# Mutating a minibinder against thymidylate synthase

The target was thymidylate synthase: MKEHNILIIANRREFRAWFEAHHANERECWVEVKRGRPVDDQHFWYLDAVEEALCFGWIDSRHKLIDGKRMQCFTPRKRNSPWTELNKERVRRLERLGLMTDAGRKVLPPMGVRSFKIDKDVETALKSARVWTTFKSFPSLYQRIRAYNVAFYKTRDKGMYEQTLLHFITETKAGRMFGEWNDYGRLLDH

The starting binder was: MEKELKQAFEDFLDEQDFDSEERAMLKDLFDFYLKKAREAGKLNTSFVYQFMRKLLRRRKARRR

Structure prediction before any mutation:
Amino acid sequence: MKEHNILIIANRREFRAWFEAHHANERECWVEVKRGRPVDDQHFWYLDAVEEALCFGWIDSRHKLIDGKRMQCFTPRKRNSPWTELNKERVRRLERLGLMTDAGRKVLPPMGVRSFKIDKDVETALKSARVWTTFKSFPSLYQRIRAYNVAFYKTRDKGMYEQTLLHFITETKAGRMFGEWNDYGRLLDH
Amino acid sequence: MEKELKQAFEDFLDEQDFDSEERAMLKDLFDFYLKKAREAGKLNTSFVYQFMRKLLRRRKARRR
């Protein structure tokens, strides 16, 4: 299938303008983005692109090489698609900033923080490994994001679940958090 | 060596249809295995192949 909407976007403001004009009638777009911590306004950062897409009910998907450039695809979120705890927290922040639109709100899941419950098998495994108290001492956002991620493979790939769980237990036993879980600090300032 | 193994894994991930969060989880897991191999005093391409083959064996669908 041929790629649609290969865009030249210099910054998040231009991407937002594209969504304002096209979010309701297009089915995909492809943009070149820089990954990592956003440190300037000279690049179009992946994190900024994800935030703008969420505002309009779109989501990042796969990426690939197109004409020698590594391009990120964004698509409208499918009805009843699963929501990560990370993307829920991004939306909470975007709402506080006044950046969410009605299009983005129409596709939200239940957004109550108390609605997330750690998977029972994950909880049992953490208790059996005697790391539950250490885990609960980490920030609540980290707890939600990591518990979601560990449980992701439980019904999709048992071997990957076991490996991801082992990693999680090992780091927790050492008292360490891992991975990027707070968008380089953006999600910590409420 | 280790840099080449990391790049080979990233190239493998780029050929697959993982979303960005799954890609991030897989990179974290790969780094964990590299750390374990380094602590055991051995890092080789067999470890990378075994990890990659495990991912390939577990894939449910291929793009047409």

Nothing was measured in the lab; every structure and outcome here is a computer prediction.

## Helix 2 and its flanking helices

The first variant changed binder glutamate 21 to histidine, early in helix 2, where the glutamate hydrogen-bonded to target Thr84. Predicted binding got far better, making this the current lead. His21 sat against target Thr84, Tyr148 and Phe152 and hydrogen-bonded to Asn149. A polar ring probably suited this partly aromatic site.

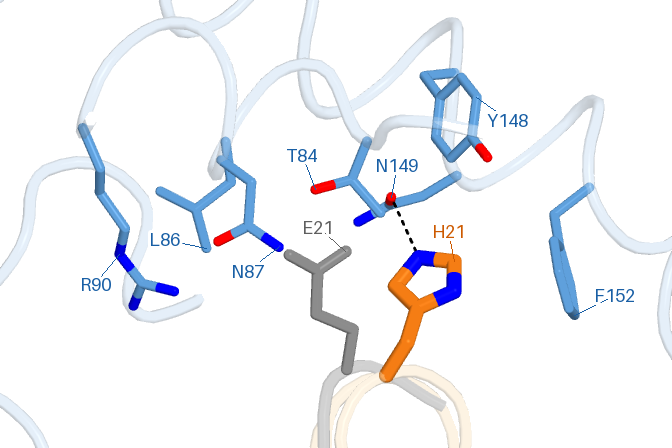
Glutamate 21 (gray) to histidine (orange), with target residues in blue, including Thr84, Tyr148, Asn149 and Phe152. Dashes in these pictures mark polar contacts in a single prediction; the text counts only contacts that most of the models share.

Aspartate 11 to asparagine altered a helix 1 residue that formed a salt bridge with target Arg70. The modelled interface was about as good as the current lead's, so the mutation was dropped. Asn11 hydrogen-bonded to the same arginine, suggesting the charge was dispensable.

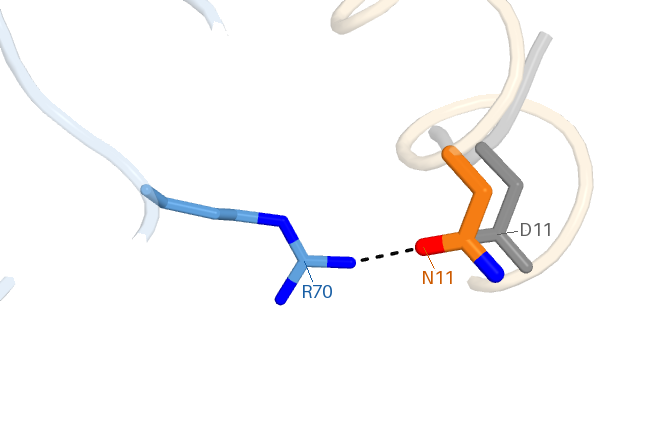
Aspartate 11 to asparagine, beside target Arg70.

Arginine 57 to alanine trimmed a helix 3 residue with no lasting target contact. This was expected to make binding no different, and it was not kept. Alanine made no steady contact either.

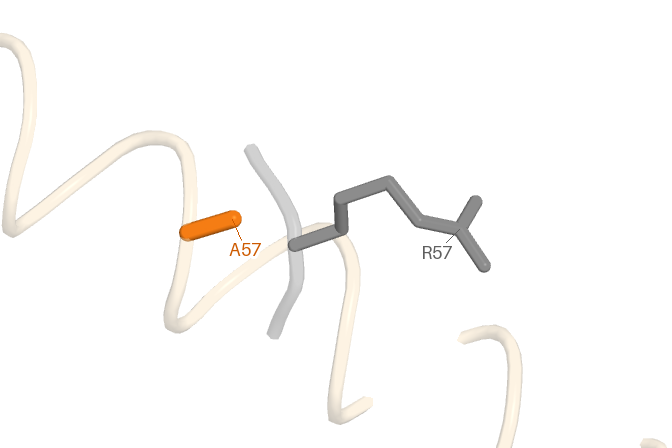
Arginine 57 to alanine, with no target residue near enough to draw.

Methionine 25 to leucine came with lysine 35 to arginine, both in helix 2. The methionine touched target Asn149, Phe152 and Tyr153, while the lysine lay near target Arg176. The complex was predicted to form about as readily, so the current lead stayed. Leu25 kept the same partners, apparently an adequate substitute. Binder Arg35 gained a salt bridge to target Glu171 but still faced Arg176's positive charge.

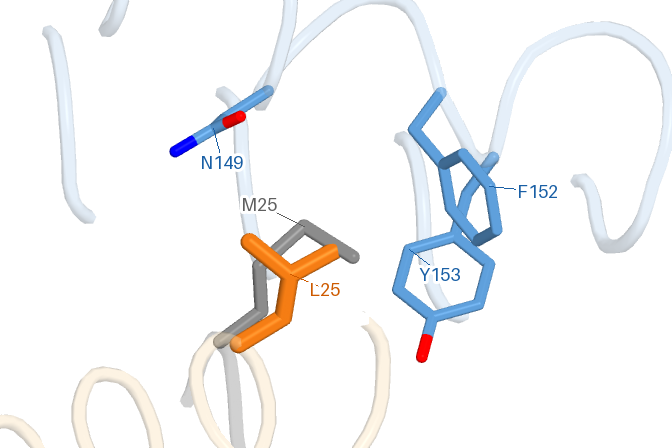
Methionine 25 to leucine, with target Asn149, Phe152 and Tyr153.

## The faces of helices 2 and 3

The next variant combined leucine 34 to methionine, lysine 35 to arginine, arginine 58 to tyrosine and arginine 62 to glutamine. Leu34 had no steady partner, Lys35 lay near target Arg176, Arg58 touched target Gly159, and binder Arg62 engaged target Arg156 and Asp157. When it came to this set, predicted binding got better, and all four were carried forward. Tyr58 lay against target Tyr153, Asp157 and Met160, and binder Arg35 paired with target Glu171, while Met34 and Gln62 made no lasting contact. The tyrosine's broader packing may have helped, but it was not tested alone.

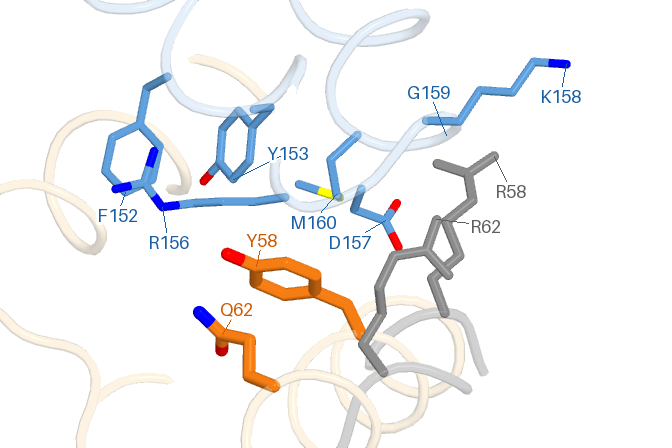
Arginine 58 to tyrosine and arginine 62 to glutamine, near target Tyr153, Arg156, Asp157 and Met160.

Aspartate 19 to tyrosine, histidine 21 to tyrosine, methionine 25 to glutamine and phenylalanine 32 to aspartate came together. Asp19, in the loop, grazed target Ser61; His21 and Met25 shared target Asn149 and Phe152; and Phe32 rested on target Leu166, His167 and Thr170. The modelled interface was far worse than that of the current lead, which stood. The binder could not be placed reliably, so contacts offered no explanation, though making two hydrophobic residues polar was a plausible cost.

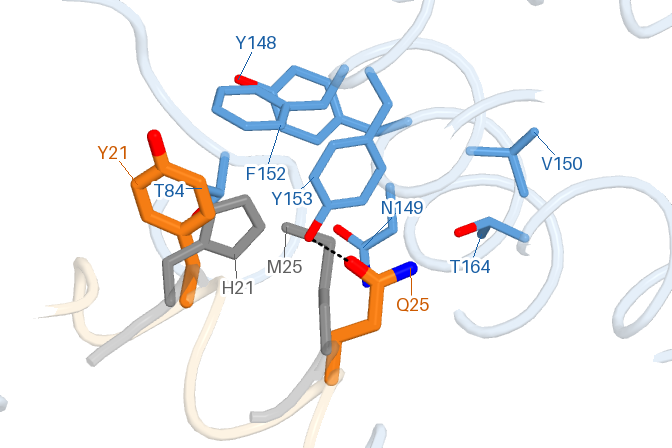
Methionine 25 to glutamine and histidine 21 to tyrosine, near target Thr84, Tyr148, Asn149, Phe152 and Tyr153.

Another variant carried methionine 25 to tyrosine, aspartate 28 to histidine, lysine 54 to threonine and tyrosine 58 to asparagine. Met25 and Tyr58 both touched target Tyr153, Asp28 paired with target Arg146, and Lys54 brushed target Gln163. Adding these was expected to make binding far weaker, and none was kept. With the binding geometry uncertain, crowding at position 25 and a lost salt bridge were only guesses.

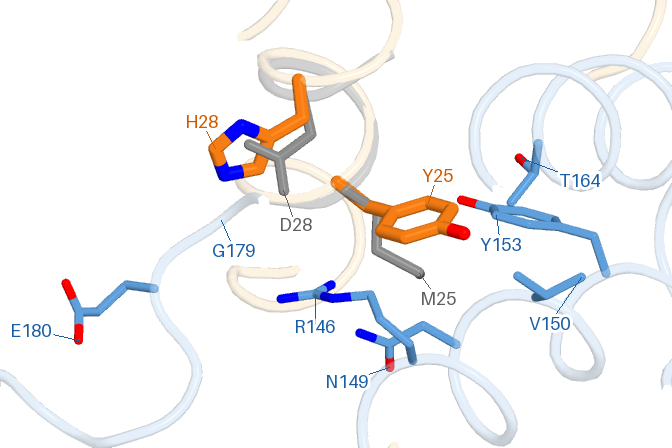
Methionine 25 to tyrosine and aspartate 28 to histidine, near target Arg146, Asn149, Tyr153 and Thr164.

Next came arginine 23 to glutamine, tyrosine 33 to glutamate, lysine 36 to threonine and tyrosine 58 to leucine. Arg23 touched target His63, Tyr33 touched target Gln163, Lys36 had no steady partner, and Tyr58 covered target Tyr153, Asp157 and Met160. The complex was predicted to form about as readily, leaving the current lead unchanged. Gln23 hydrogen-bonded to target His63, and Glu33 scarcely reached Gln163. Leu58 kept all the tyrosine's partners, suggesting that hydrophobic bulk sufficed there.

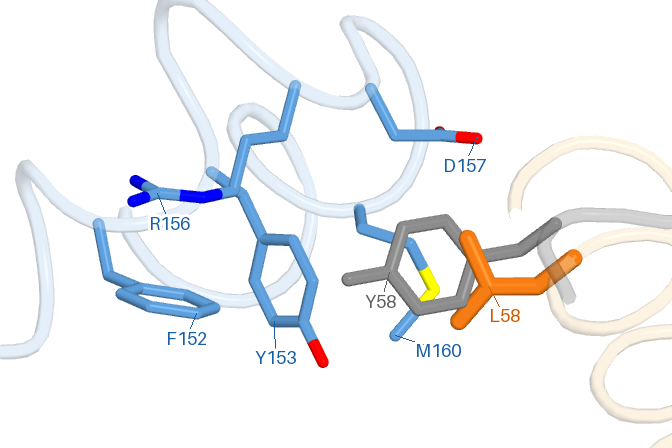
Tyrosine 58 to leucine, near target Tyr153, Asp157 and Met160.

## Around the loop and along the helices

Aspartate 14 to glutamate, aspartate 19 to asparagine, serine 20 to valine and glutamate 22 to valine were tried together. Asp14 held target His63 and Arg70, Asp19 grazed target Ser61, Ser20 hydrogen-bonded to target Asp60 and Ser61, and Glu22 to target Tyr153. Here, predicted binding got far worse, and the set was discarded. Glu14 paired with target Arg35 instead of Arg70, Asn19 had no steady partner, and the valines lost their predecessors' hydrogen bonds. Binder His21 also lost its bond to target Asn149. Any of these changes could have contributed.

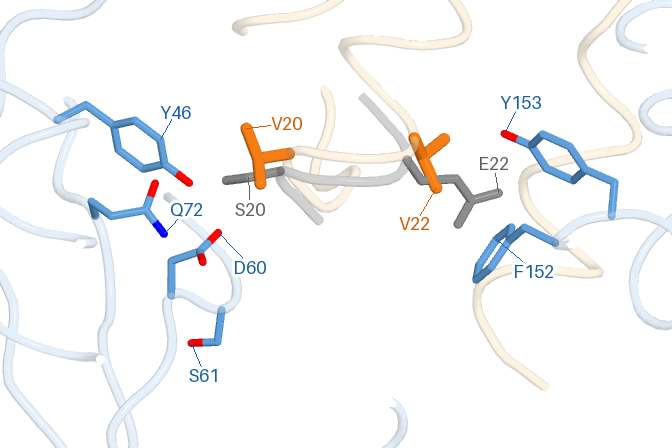
Serine 20 to valine and glutamate 22 to valine, near target Tyr46, Asp60, Ser61, Phe152 and Tyr153.

Aspartate 14 to asparagine and phenylalanine 32 to methionine replaced the acid paired with target Arg70 and the ring on target Leu166, His167 and Thr170. The computed interface was far worse than the current lead's, so neither was kept. Asn14 still hydrogen-bonded to target His63 but lacked the salt bridge, and Met32 reached only His167. Lost charge, thinner packing or both were probably responsible.

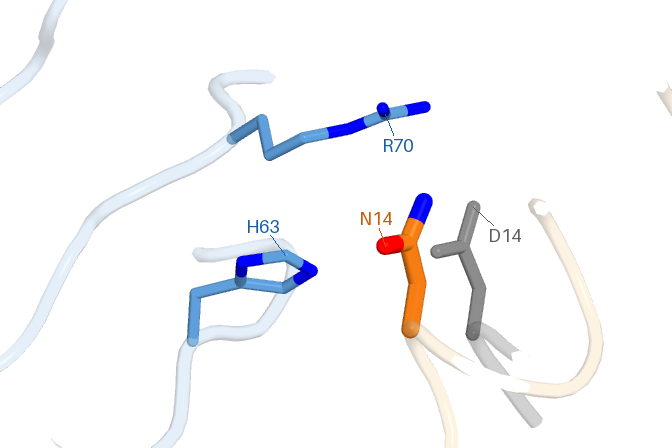
Aspartate 14 to asparagine, with target His63 and Arg70.

Phenylalanine 18 to valine, leucine 29 to isoleucine, leucine 55 to tyrosine and tyrosine 58 to arginine followed. Phe18 skimmed target Arg62, Leu29 touched target Gln163, and Leu55 and Tyr58 shared target Met160. These mutations were expected to weaken binding and were dropped. Val18 remained marginal and Ile29 added target His167, but Tyr55 lost steady contact, and Arg58 left target Tyr153 while pairing with Asp157. Poorer helix 3 packing may have outweighed that salt bridge.

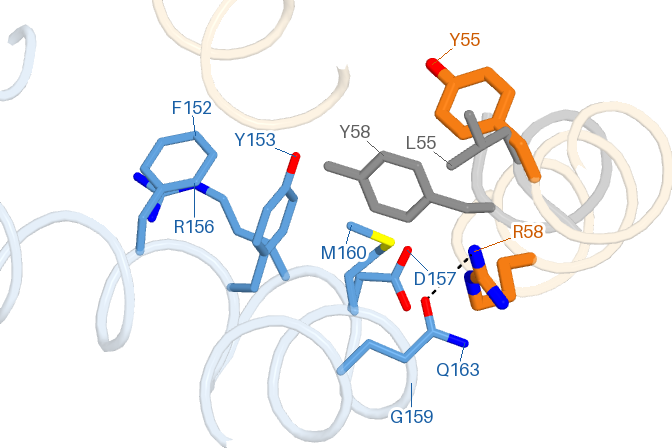
Tyrosine 58 to arginine and leucine 55 to tyrosine, near target Tyr153, Asp157, Gly159 and Met160.

The next variant had glutamate 22 to aspartate, phenylalanine 32 to tryptophan, lysine 54 to valine and tyrosine 58 to glutamine. Glu22 and Tyr58 both lay against target Tyr153, Phe32 covered the patch around target His167, and Lys54 brushed target Gln163. The complex was predicted to form less readily, so the current lead stayed. Trp32 kept the ring's contacts and hydrogen-bonded to target Glu171, but Asp22 retained only its hydrogen bond, and Val54 and Gln58 had no steady partners. Lost packing at positions 22 and 58 seemed the likelier cost.

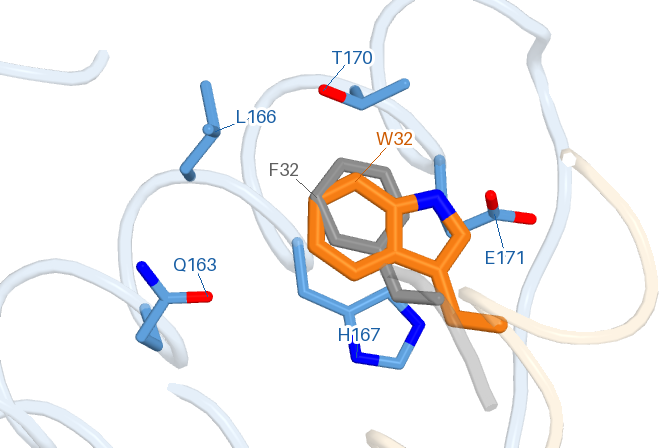
Phenylalanine 32 to tryptophan, near target Leu166, His167, Thr170 and Glu171.

## The loop and the start of helix 2

Glutamate 22 to leucine replaced a residue that rested on target Phe152 and Tyr153 and hydrogen-bonded to the latter. With this mutation, predicted binding got worse, and it was not kept. Leu22 touched only Tyr153, the binder shifted, and His21 lost its bond to target Asn149. The glutamate probably helped position helix 2.

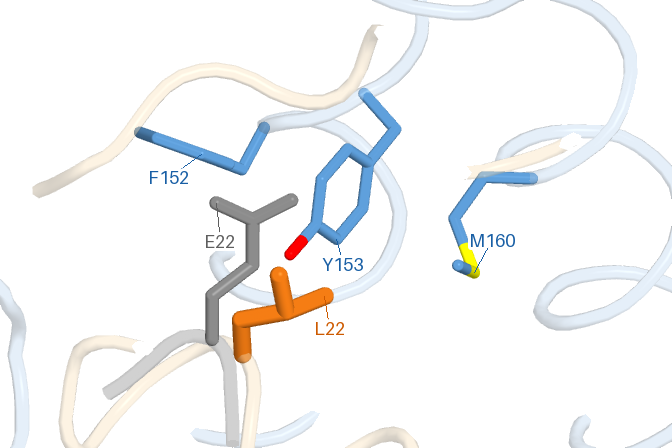
Glutamate 22 to leucine, with target Phe152, Tyr153 and Met160.

Serine 20 to proline changed the residue hydrogen-bonded to target Asp60 and the backbone of Ser61. The modelled interface roughly matched that of the current lead, which was retained. Pro20 nestled against the same residues without hydrogen bonds. Proline often fits at the start of a helix, which may explain the tolerance.

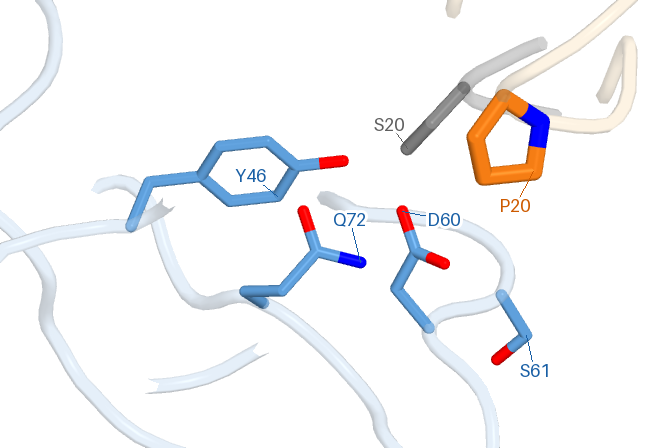
Serine 20 to proline, with target Tyr46, Asp60, Ser61 and Gln72.

Methionine 25 to phenylalanine put a ring where the methionine met target Asn149, Phe152 and Tyr153. Adding it was expected to make binding far weaker, and it was dropped. Phe25 traded target Phe152 for Thr164, and binder His21 and Glu22 lost their hydrogen bonds. The rigid ring was probably too bulky for this site.

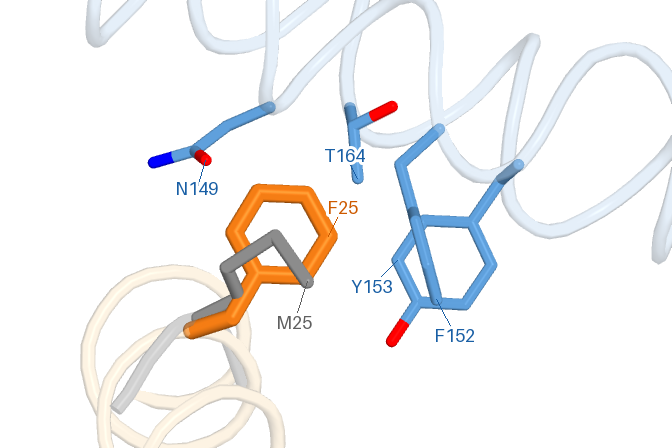
Methionine 25 to phenylalanine, with target Asn149, Phe152, Tyr153 and Thr164.

Aspartate 17 to glutamate lengthened a loop acid paired with target Arg62. The complex was predicted to form about as readily, so the aspartate stayed. Glu17 kept that salt bridge and added another to target Lys64, perhaps too exposed to water to matter.

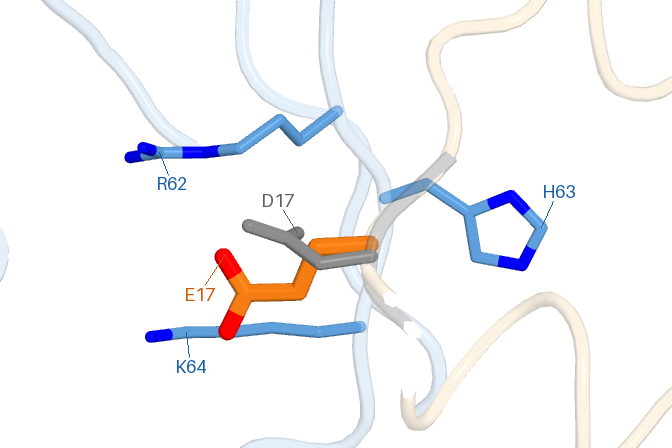
Aspartate 17 to glutamate, with target Arg62, His63 and Lys64.

Glutamate 22 to alanine and methionine 25 to leucine changed two residues that shared target Phe152 and Tyr153. For this pair, predicted binding got far worse, and the current lead stood. Leu25 kept the methionine's contacts, but Ala22 hardly reached Tyr153, and binder His21 lost its bond to target Asn149. Since leucine had been tolerated earlier, alanine was the likelier cause.

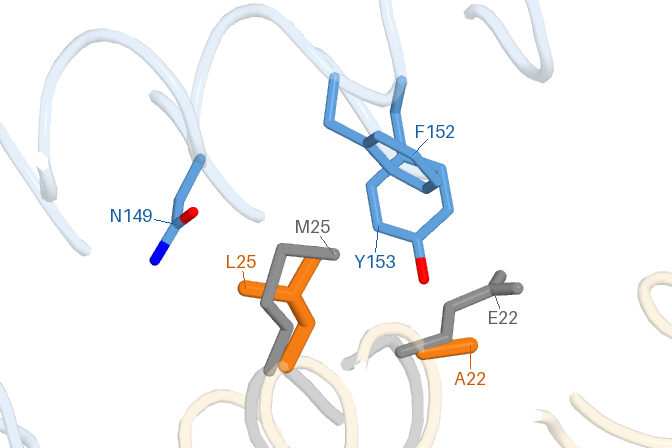
Methionine 25 to leucine and glutamate 22 to alanine, with target Asn149, Phe152 and Tyr153.

## Around target Gln163

Tyrosine 33 to lysine came with lysine 54 to glutamate. The tyrosine leaned on target Gln163, which the lysine only brushed. The computed interface was better than the current lead's, and both mutations were kept. Lys33 and Glu54 each hydrogen-bonded to Gln163, whose amide can both accept and donate. That pairing plausibly helped, though neither mutation was tested alone.

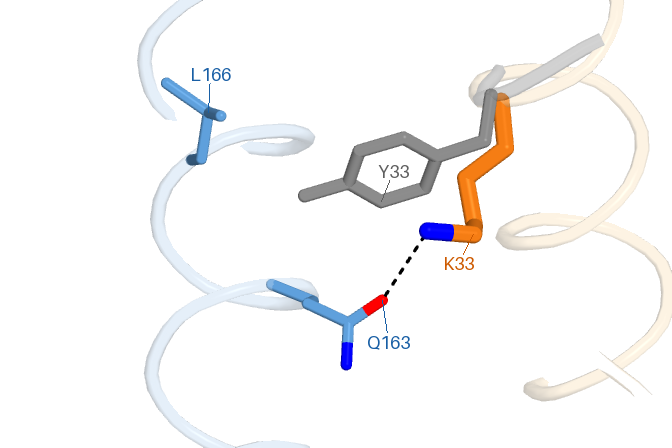
Tyrosine 33 to lysine, with target Gln163 and Leu166.

## What the predictions favor

That variant was the best overall, predicted to bind far better than the start. It carried His21, Lys33, Met34, Arg35, Glu54, Tyr58 and Gln62: MEKELKQAFEDFLDEQDFDSHERAMLKDLFDFKMRKAREAGKLNTSFVYQFMRELLRYRKAQRR

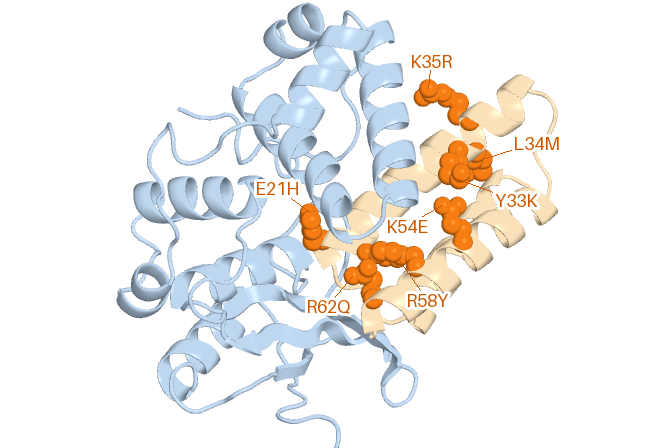
The final complex, with the target pale blue, the binder pale orange and side chains that differ from the start as orange spheres.

The predictions favored an interface built on binder helix 2: histidine at 21 against target Tyr148, Asn149 and Phe152; glutamate at 22 to both touch and hydrogen-bond to target Tyr153; and methionine or leucine at 25.

Combined mutations gave less certain support for aspartate at binder position 14 beside target Arg70, an aromatic ring at 32, leucine at 55 with tyrosine or leucine at 58 over target Met160, and hydrogen-bonding partners for target Gln163 at 33 and 54.

The predictions argued against aromatic rings at binder position 25, shortened or nonpolar residues at 22 and, more tentatively, amides or arginine at 58. An extra salt bridge at the edge, as at 17, brought no predicted gain by itself.